# Reading side-chain changes in a minibinder against RimM

The starting design was a 92-residue minibinder modelled against the ribosome maturation factor RimM from Pseudomonadota.

Target sequence: MNKKIPIAKVISAFGIKGEVKLAVYSKEPQKIEKYQLFYASGDLLKLKFSNKNKTVIGSANGDPMMIAKIDGVDDRNKAEELRGIEIFTERDNFSKTKKNEFYYVDLVGLDVLNMNSQKIGKVINVYDYGAGGVIEVEFLLETLPKDYQRIENFPFKNAIFPEVNLAENFIMIDLLEGLLL

Starting binder: MPDGRPVSINDLSDREFILKFHEQLEIRINNPDFFDDIEELKRAIKLINKVEKKAKNSKWSKEFIRSLERLGKKAEKRLKKLEKEAEEEEEE

Predicted structure:
């Protein structure tokens, strides 16, 4: 239903005063400081980025990394207890992305249309292991395309997906380009 | 569960994707801060196997194909370790 969505993960403690390193699930991580944030429990989480000029200090496996001070976390021992937890926000806080950028949560559930605008499946998952996205499609046709299984994975690239239309809840697939995974 | 991560649609060729996938998966599988979720690791292993099969049917060096095979074996060894640790925690 209207569940909170993960937007960051605590990587480690930083320093001795309770700061943490966060991996932020955004290409503009500074924006999340203005969001209403939550622990997995649903309790309110307040943070401020504490690195100078709030610039990205590195990357944790492709996600921008920031230093943050979380209210109530005052020493390194408390910060270490948070290692691995996720920080959540409501979907309504998400701004529109750049033109070729999409949130995972918005891609899952899209209708998959062929180049003739016929619905042939739906997006059931999105993965990214550092080489760009991989779109998992479940085909809903009685007869599957030749050489395809009911569930197939496709690199998220323009040649395979020439149109993504969130407003009309579809993604278009060019199956002639997509038989590569 | 879908999360708030963004993903960009790109113009990588199939060869560029396979090279980048191998490189990035090698980094992540060697890093204990990644793949702490058994189901995520299982999905990664399935994708590695699909990429390996595709590489065997294409213009890839035998050395690169062997590196993909080694990556897959390393990932499976890590999966077995995580599964064993999960069983031990349940017994406590």
């Amino acid at each position: 239903m209207n569940k909170k969505i993960p937007i960051a993960k605590v990587i480690s403690a930083f320093g001795i005063k309770g700061e943490v390193k966060l991996a932020v699930y955004s290409k503009e991580p500074q924006k999340i400081e203005k969001y209403q944030l939550f622990y997995a429990s649903g309790d309110l989480l307040k943070l401020k980025f504490s690195n100078k000029n709030k610039t990205v200090i590195g990357s944790a496996n492709g996600d921008p990394m920031m230093i943050a001070k979380i209210d109530g976390v005052d020493d390194r021992n408390k910060a270490e207890e948070l290692r691995g937890i996720e920080i959540f926000t409501e979907r309504d806080n998400f701004s529109k992305t750049k033109k070729n950028e999409f949130y995972y949560v918005d891609l899952v559930g899209l209708d998959v249309l062929n180049m003739n605008s016929q619905k042939i499946g739906k997006v059931i998952n999105v993965y990214d292991y550092g080489a760009g996205g991989v779109i998992e499609v479940e085909f809903l046709l009685e007869t599957l395309p030749k050489d395809y299984q009911r569930i197939e994975n496709f690199p998220f690239k323009n040649a395979i997906f020439p149109e993504v239309n969130l407003a009309e809840n579809f993604i278009m697939i060019d199956l002639l380009e997509g038989l590569l995974l | 569960m879908p999360d708030g991560r963004p993903v960009s649609i790109n113009d990588l060729s199939d060869r560029e994707f396979i090279l980048k996938f191998h490189e990035q998966l090698e980094i992540r599988i060697n890093n204990p801060d990644f793949f702490d979720d058994i189901e995520e690791l299982k999905r990664a292993i399935k994708l590695i196997n699909k990429v390996e099969k595709k590489a065997k049917n294409s213009k890839w060096s035998k050395e690169f194909i062997r590196s993909l095979e080694r990556l897959g074996k390393k990932a499976e060894k890590r999966l077995k370790k995580l599964e064993k640790e999960a069983e031990e925690e349940e017994e406590e």

The binder's N-terminal segment ran along target residues N100 to V105, pairing backbone to backbone, and then met target F156 to N158. Its two interface helices lay against the target stretch from Y127 to V134.

Every structure and binding effect described here is a computational prediction, not a measurement. Each round changed the baseline, the best design up to that point, and was compared with it.

## Round 1: N10T/R43K

Binder N10 made backbone hydrogen bonds with target F156 and N158, while binder R43 rested on target Y127. With N10T/R43K, predicted binding persisted essentially unchanged, and the baseline stayed. Both new residues kept those contacts, probably because backbone bonds need no particular side chain and lysine resembles arginine.

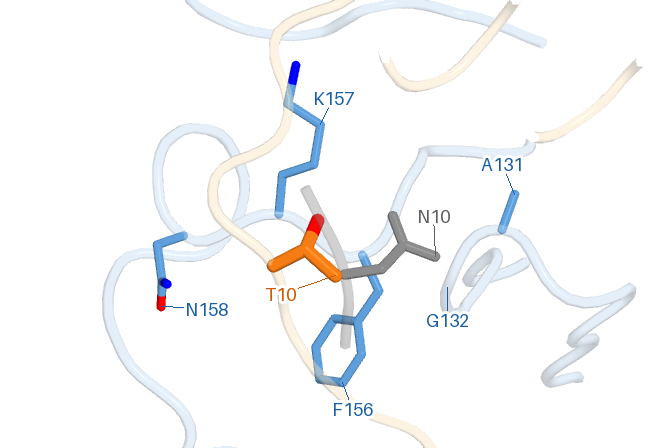
N10T beside target A131, F156 and N158, with the old side chain gray, the new one orange and the target's residues blue. Only one of the repeated predictions is pictured each time, with dashes for its possible hydrogen bonds; some don't hold up in repeat predictions, and the text doesn't count them.

## Round 2: F17L/Q24R/D36T

Binder F17 lay against target A131, V134 and P155, binder Q24 touched target G130, and binder D36 had no lasting contact. The consequence was weakened predicted binding, and the changes were dropped. No reliable pose emerged. Leucine may have filled the ring's space poorly, but the three effects cannot be separated.

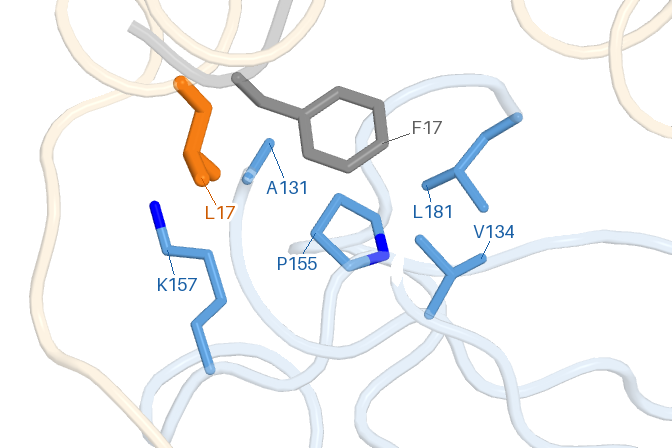
F17L near target A131, V134 and P155.

## Round 3: R5M/Q24L

Binder R5 formed a salt bridge with target D63, leaned on target Y25 and Y104, and bonded to the latter's backbone. Binder Q24 touched target G130. With R5M/Q24L, the binder was predicted to grip far worse, and the pair was discarded. Its placement was uncertain. Methionine cannot form a salt bridge, a plausible cost, though L24 may have contributed.

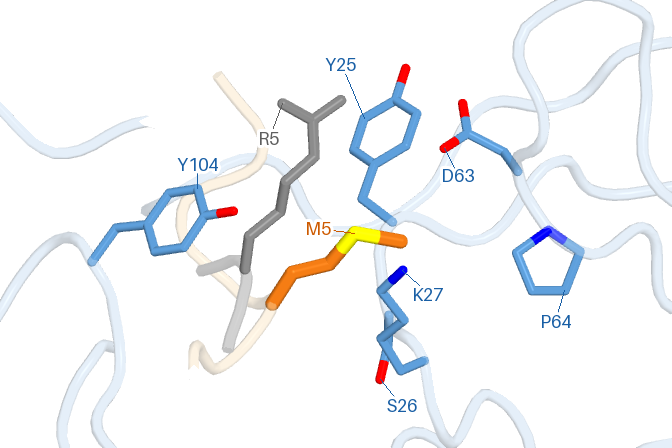
R5M near target Y25, D63 and Y104.

## Round 4: F17W

The ring of binder F17 sat against target A131, V134 and P155. For predicted binding, F17W was strongly beneficial, and it became the baseline. Tryptophan kept those contacts, reached target K157 and L181, and hydrogen-bonded to the backbone of target A131. Its larger ring probably filled the site better while supplying an NH donor that phenylalanine lacks.

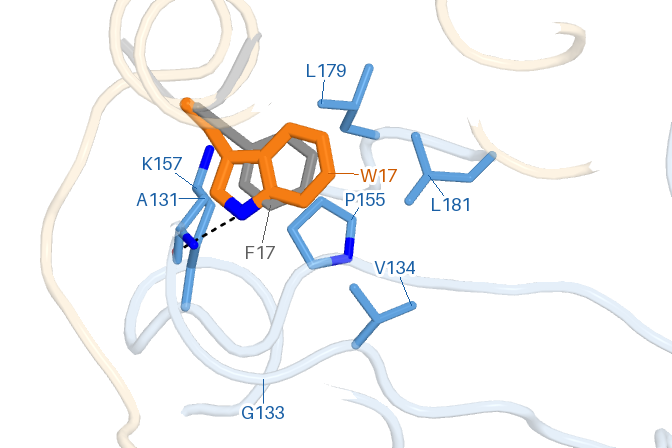
F17W near target A131, P155, K157 and L181, with the old binder laid onto the new pose.

## Round 5: N10K/F35Y

Besides its backbone bonds to target F156 and N158, binder N10 now bonded to the backbone of target A131. Binder F35 touched target Y129 and made a backbone bond to target N61. Predicted affinity diminished, so the baseline stood. K10 touched target G132 but lost the A131 bond, and Y35 kept Y129 but lost N61. Neither change can be blamed alone.

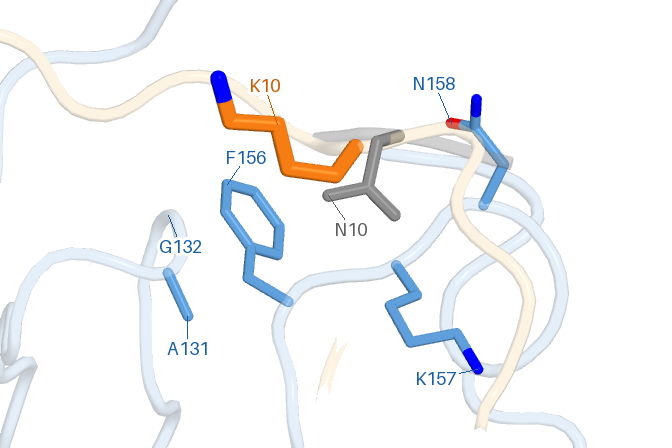
N10K near target A131, G132, F156 and N158.

## Round 6: R5T/F21M/F35Y

Binder R5 held target D63, Y25 and Y104, while binder F21 and F35 both met target Y129, with F35 also bonding to target N61. Relative to the baseline, modelled binding deteriorated sharply, and nothing was kept. No dependable pose was found. Short, uncharged threonine probably could not replace arginine, although two neighbours of Y129 had changed as well.

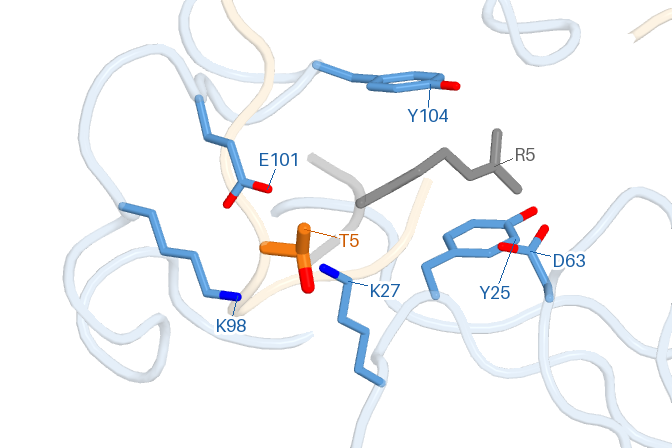
R5T near target Y25, D63 and Y104, with the variant laid onto the earlier design's pose.

## Round 7: R5Y

Binder R5 paired its charge with target D63 and its backbone with target Y104. R5Y led to weaker predicted binding and was set aside. Tyrosine hydrogen-bonded to target D63 and the backbones of target V24 and S26, but the salt bridge and Y104 contacts disappeared. This isolated change suggests that new neutral bonds did not replace arginine's combination of charge and fit.

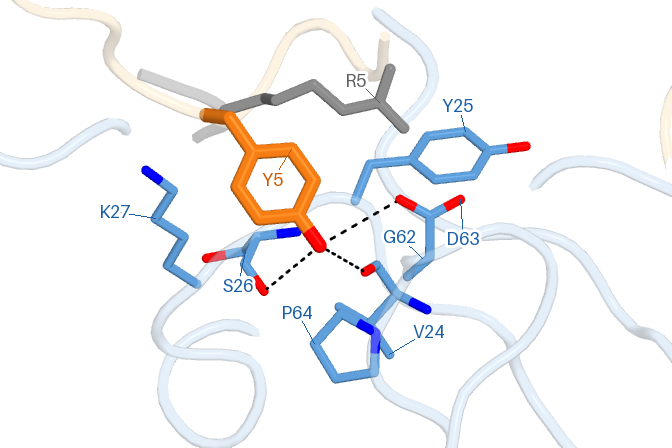
R5Y near target V24, Y25, S26 and D63.

## Round 8: D3T/N10T/Q24G

Binder D3 made a backbone bond to target Y103, binder N10 bonded to target A131, F156 and N158, and binder Q24 touched target G130. With these changes, the binder was expected to grip better, and all three entered the baseline.

T3 nestled against target P6 and Y25 and paired with the backbone of target V105. T10 kept the F156 and N158 bonds, while G24 only grazed the target. Threonine's methyl group may suit the nonpolar surface near position 3, but no change was isolated.

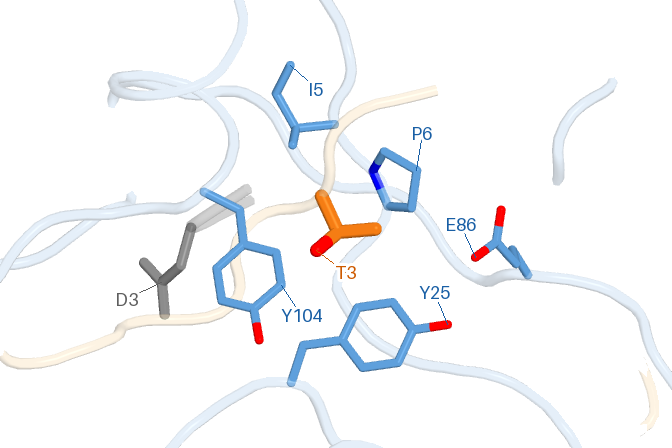
D3T near target P6, Y25 and Y104, with the old binder laid onto the new pose.

## Round 9: E40F

Binder E40 hydrogen-bonded to target N61 and lay against target Y127. As far as predicted binding went, E40F was neutral, and it was not adopted. Phenylalanine gave up N61 but met both target Y127 and Y129, adding a backbone bond to the latter. Aromatic packing may simply have offset the lost polar contact.

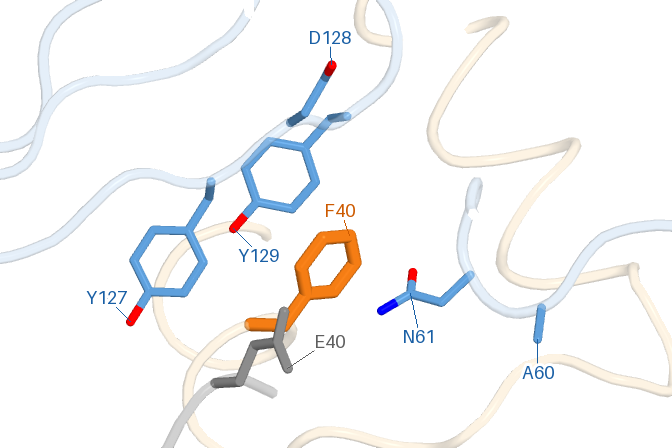
E40F near target N61, Y127 and Y129.

## Round 10: W17R/K46A/K54R

Binder W17 touched target A131, P155 and K157, binder K46 hydrogen-bonded to target Q149, and binder K54 touched target L181. Computed affinity fell far below the baseline, which was retained. R17 lost A131, A46 had no stable partner, and R54 shifted to target L180. Replacing a broad ring with a positive charge beside target K157 was a likely, though unisolated, cause.

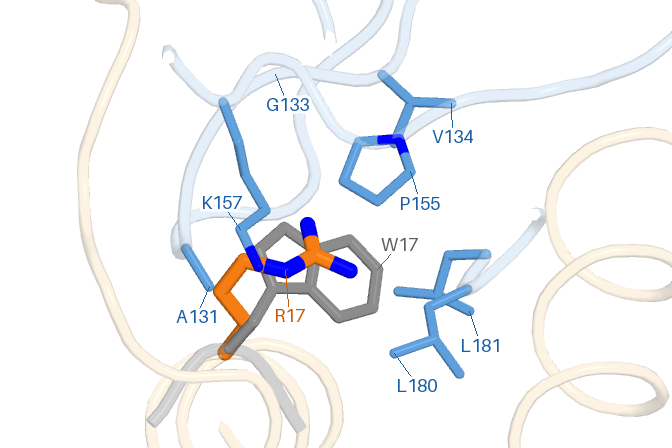
W17R near target A131, P155 and K157.

## Round 11: P2A/R43V

Binder P2 touched target V105 and V108. Binder R43 lay on and hydrogen-bonded to target Y127, and formed a salt bridge with target E136. Predicted binding improved, and the pair joined the baseline.

A2 kept proline's contacts. V43 gave up the polar bonds but fitted against target Y127, Y129 and N153, and binder E40 also reached target Y129. A compact nonpolar residue may have let the helix settle onto the tyrosines, though P2A could share the credit.

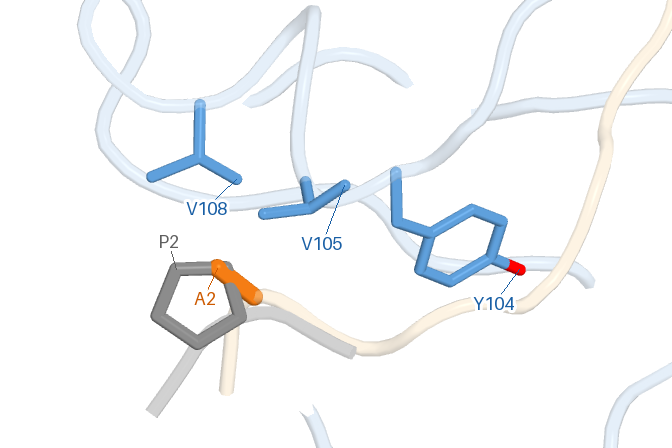
P2A near target Y104, V105 and V108.

## Round 12: I9M

Binder I9 bonded to the backbone of target N100 and nestled among target F102, F156, K157 and N158. Predicted binding was preserved after I9M, so isoleucine stayed. Methionine kept the backbone bond and traded target F102 for F161. This site apparently accepted either hydrophobic shape.

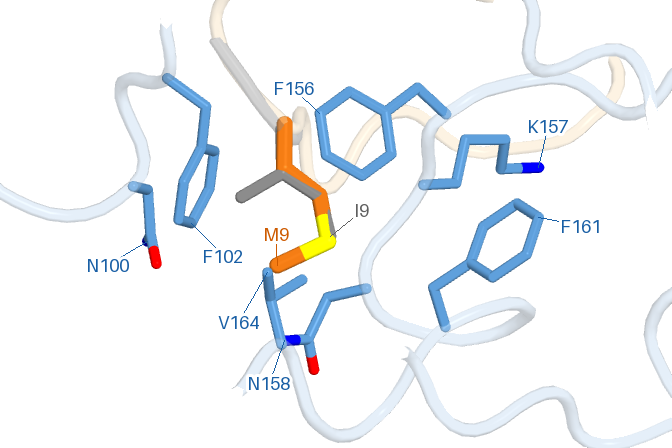
I9M near target N100, F102, F156 and F161.

## Round 13: R5Y/R28N/F35T

Binder R5 held target D63, Y25 and Y104. Binder R28 bonded to the backbones of target N61, D128 and Y129, and binder F35 lay on target Y129. This variant was predicted to grip worse and was dropped. Y5 kept Y104 but lost the salt bridge, while N28 and T35 hardly reached the target. Their shortness may have added to the cost already seen with R5Y.

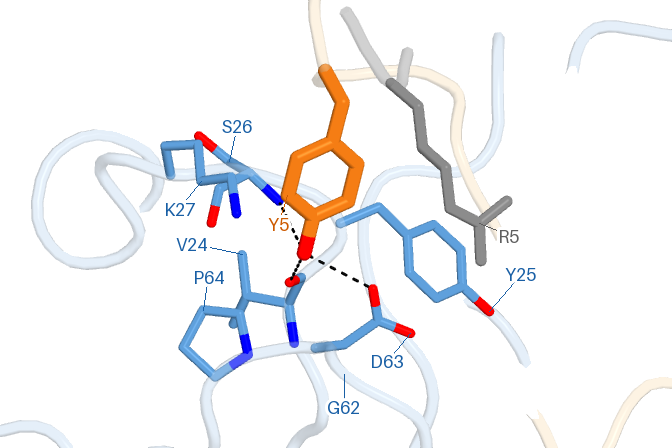
R5Y near target V24, Y25, S26 and D63.

## Round 14: G4A/R5Y/W17I

Binder G4 paired with the backbone of target P6, binder R5 held target D63, and binder W17 spanned target A131, P155, K157 and L181. The combination was strongly detrimental to modelled binding and was not kept. A4 switched to the backbone of target Y25, Y5 made no salt bridge, and I17 touched only P155. The shrunken contact at position 17 probably deepened the loss expected from R5Y.

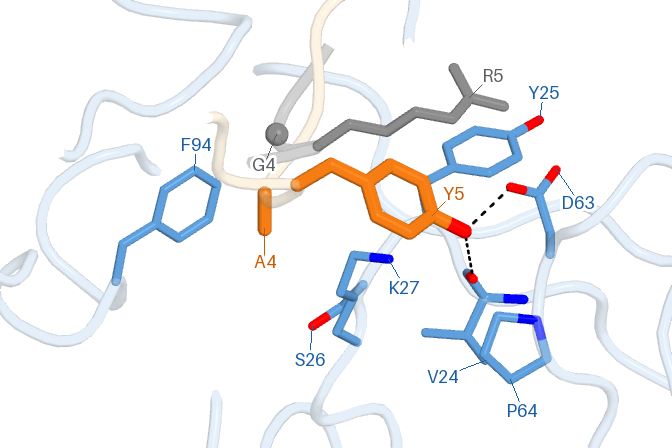
R5Y and G4A near target Y25, S26, D63 and F94.

## Round 15: A2L/R5K/K46R

Binder A2 touched target V105 and V108, binder R5 held target D63, Y25 and Y104, and binder K46 had no persistent partner. Predicted affinity dropped, leaving the baseline in place. K5 retained the D63 salt bridge and R46 gained one with target E136, but L2 left the valines. Charge pairing was evidently not enough, perhaps because lysine fitted less well or leucine displaced the N-terminus.

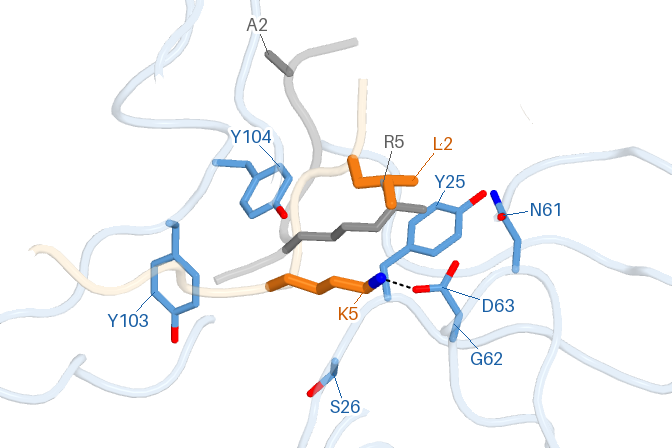
R5K and A2L near target Y25, D63 and Y104.

## Round 16: F35L

Binder F35 rested against target Y129. With F35L, computed binding remained about level, and the baseline was kept. Leucine maintained the contact, suggesting that hydrophobic bulk sufficed here without an aromatic ring.

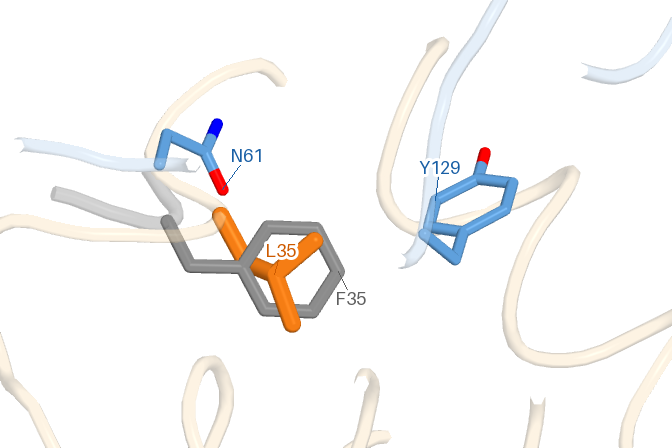
F35L near target N61 and Y129.

## What RimM wants from a binder

The best design came from round 11 and carried P2A/D3T/N10T/F17W/Q24G/R43V. Its modelled interface was confident, and its predicted binding far exceeded that of the start.

Final binder: MATGRPVSITDLSDREWILKFHEGLEIRINNPDFFDDIEELKVAIKLINKVEKKAKNSKWSKEFIRSLERLGKKAEKRLKKLEKEAEEEEEE

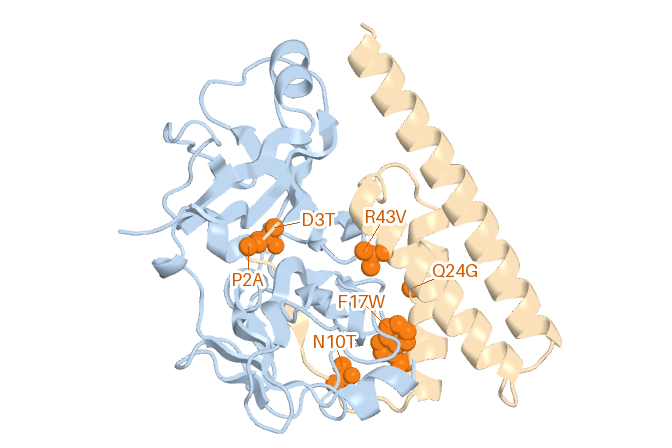
The final complex, with the target pale blue, the binder pale orange and side chains that differ from the start as orange spheres.

The predictions most clearly favor tryptophan at binder position 17, covering target A131, P155, K157 and L181 and donating a hydrogen bond. They also favor arginine at binder position 5, between target D63, Y25 and Y104. Every variant that replaced it fared worse, although only tyrosine was tried alone.

Along the binder's N-terminal segment, the models favor preserving the backbone pairing, with isoleucine or methionine at position 9. Around target Y127 and Y129, they favor nonpolar packing, including phenylalanine or leucine at binder position 35, alongside the long reach of binder R28. Binder A2, T3, T10, G24 and V43 were favored only in combination.

The predictions argue against aliphatic or charged residues at binder position 17 and, more tentatively, against shortening binder positions 28 and 35 together. They also caution against trusting a new hydrogen bond or salt bridge by itself, since several variants gained one and still had weaker predicted binding.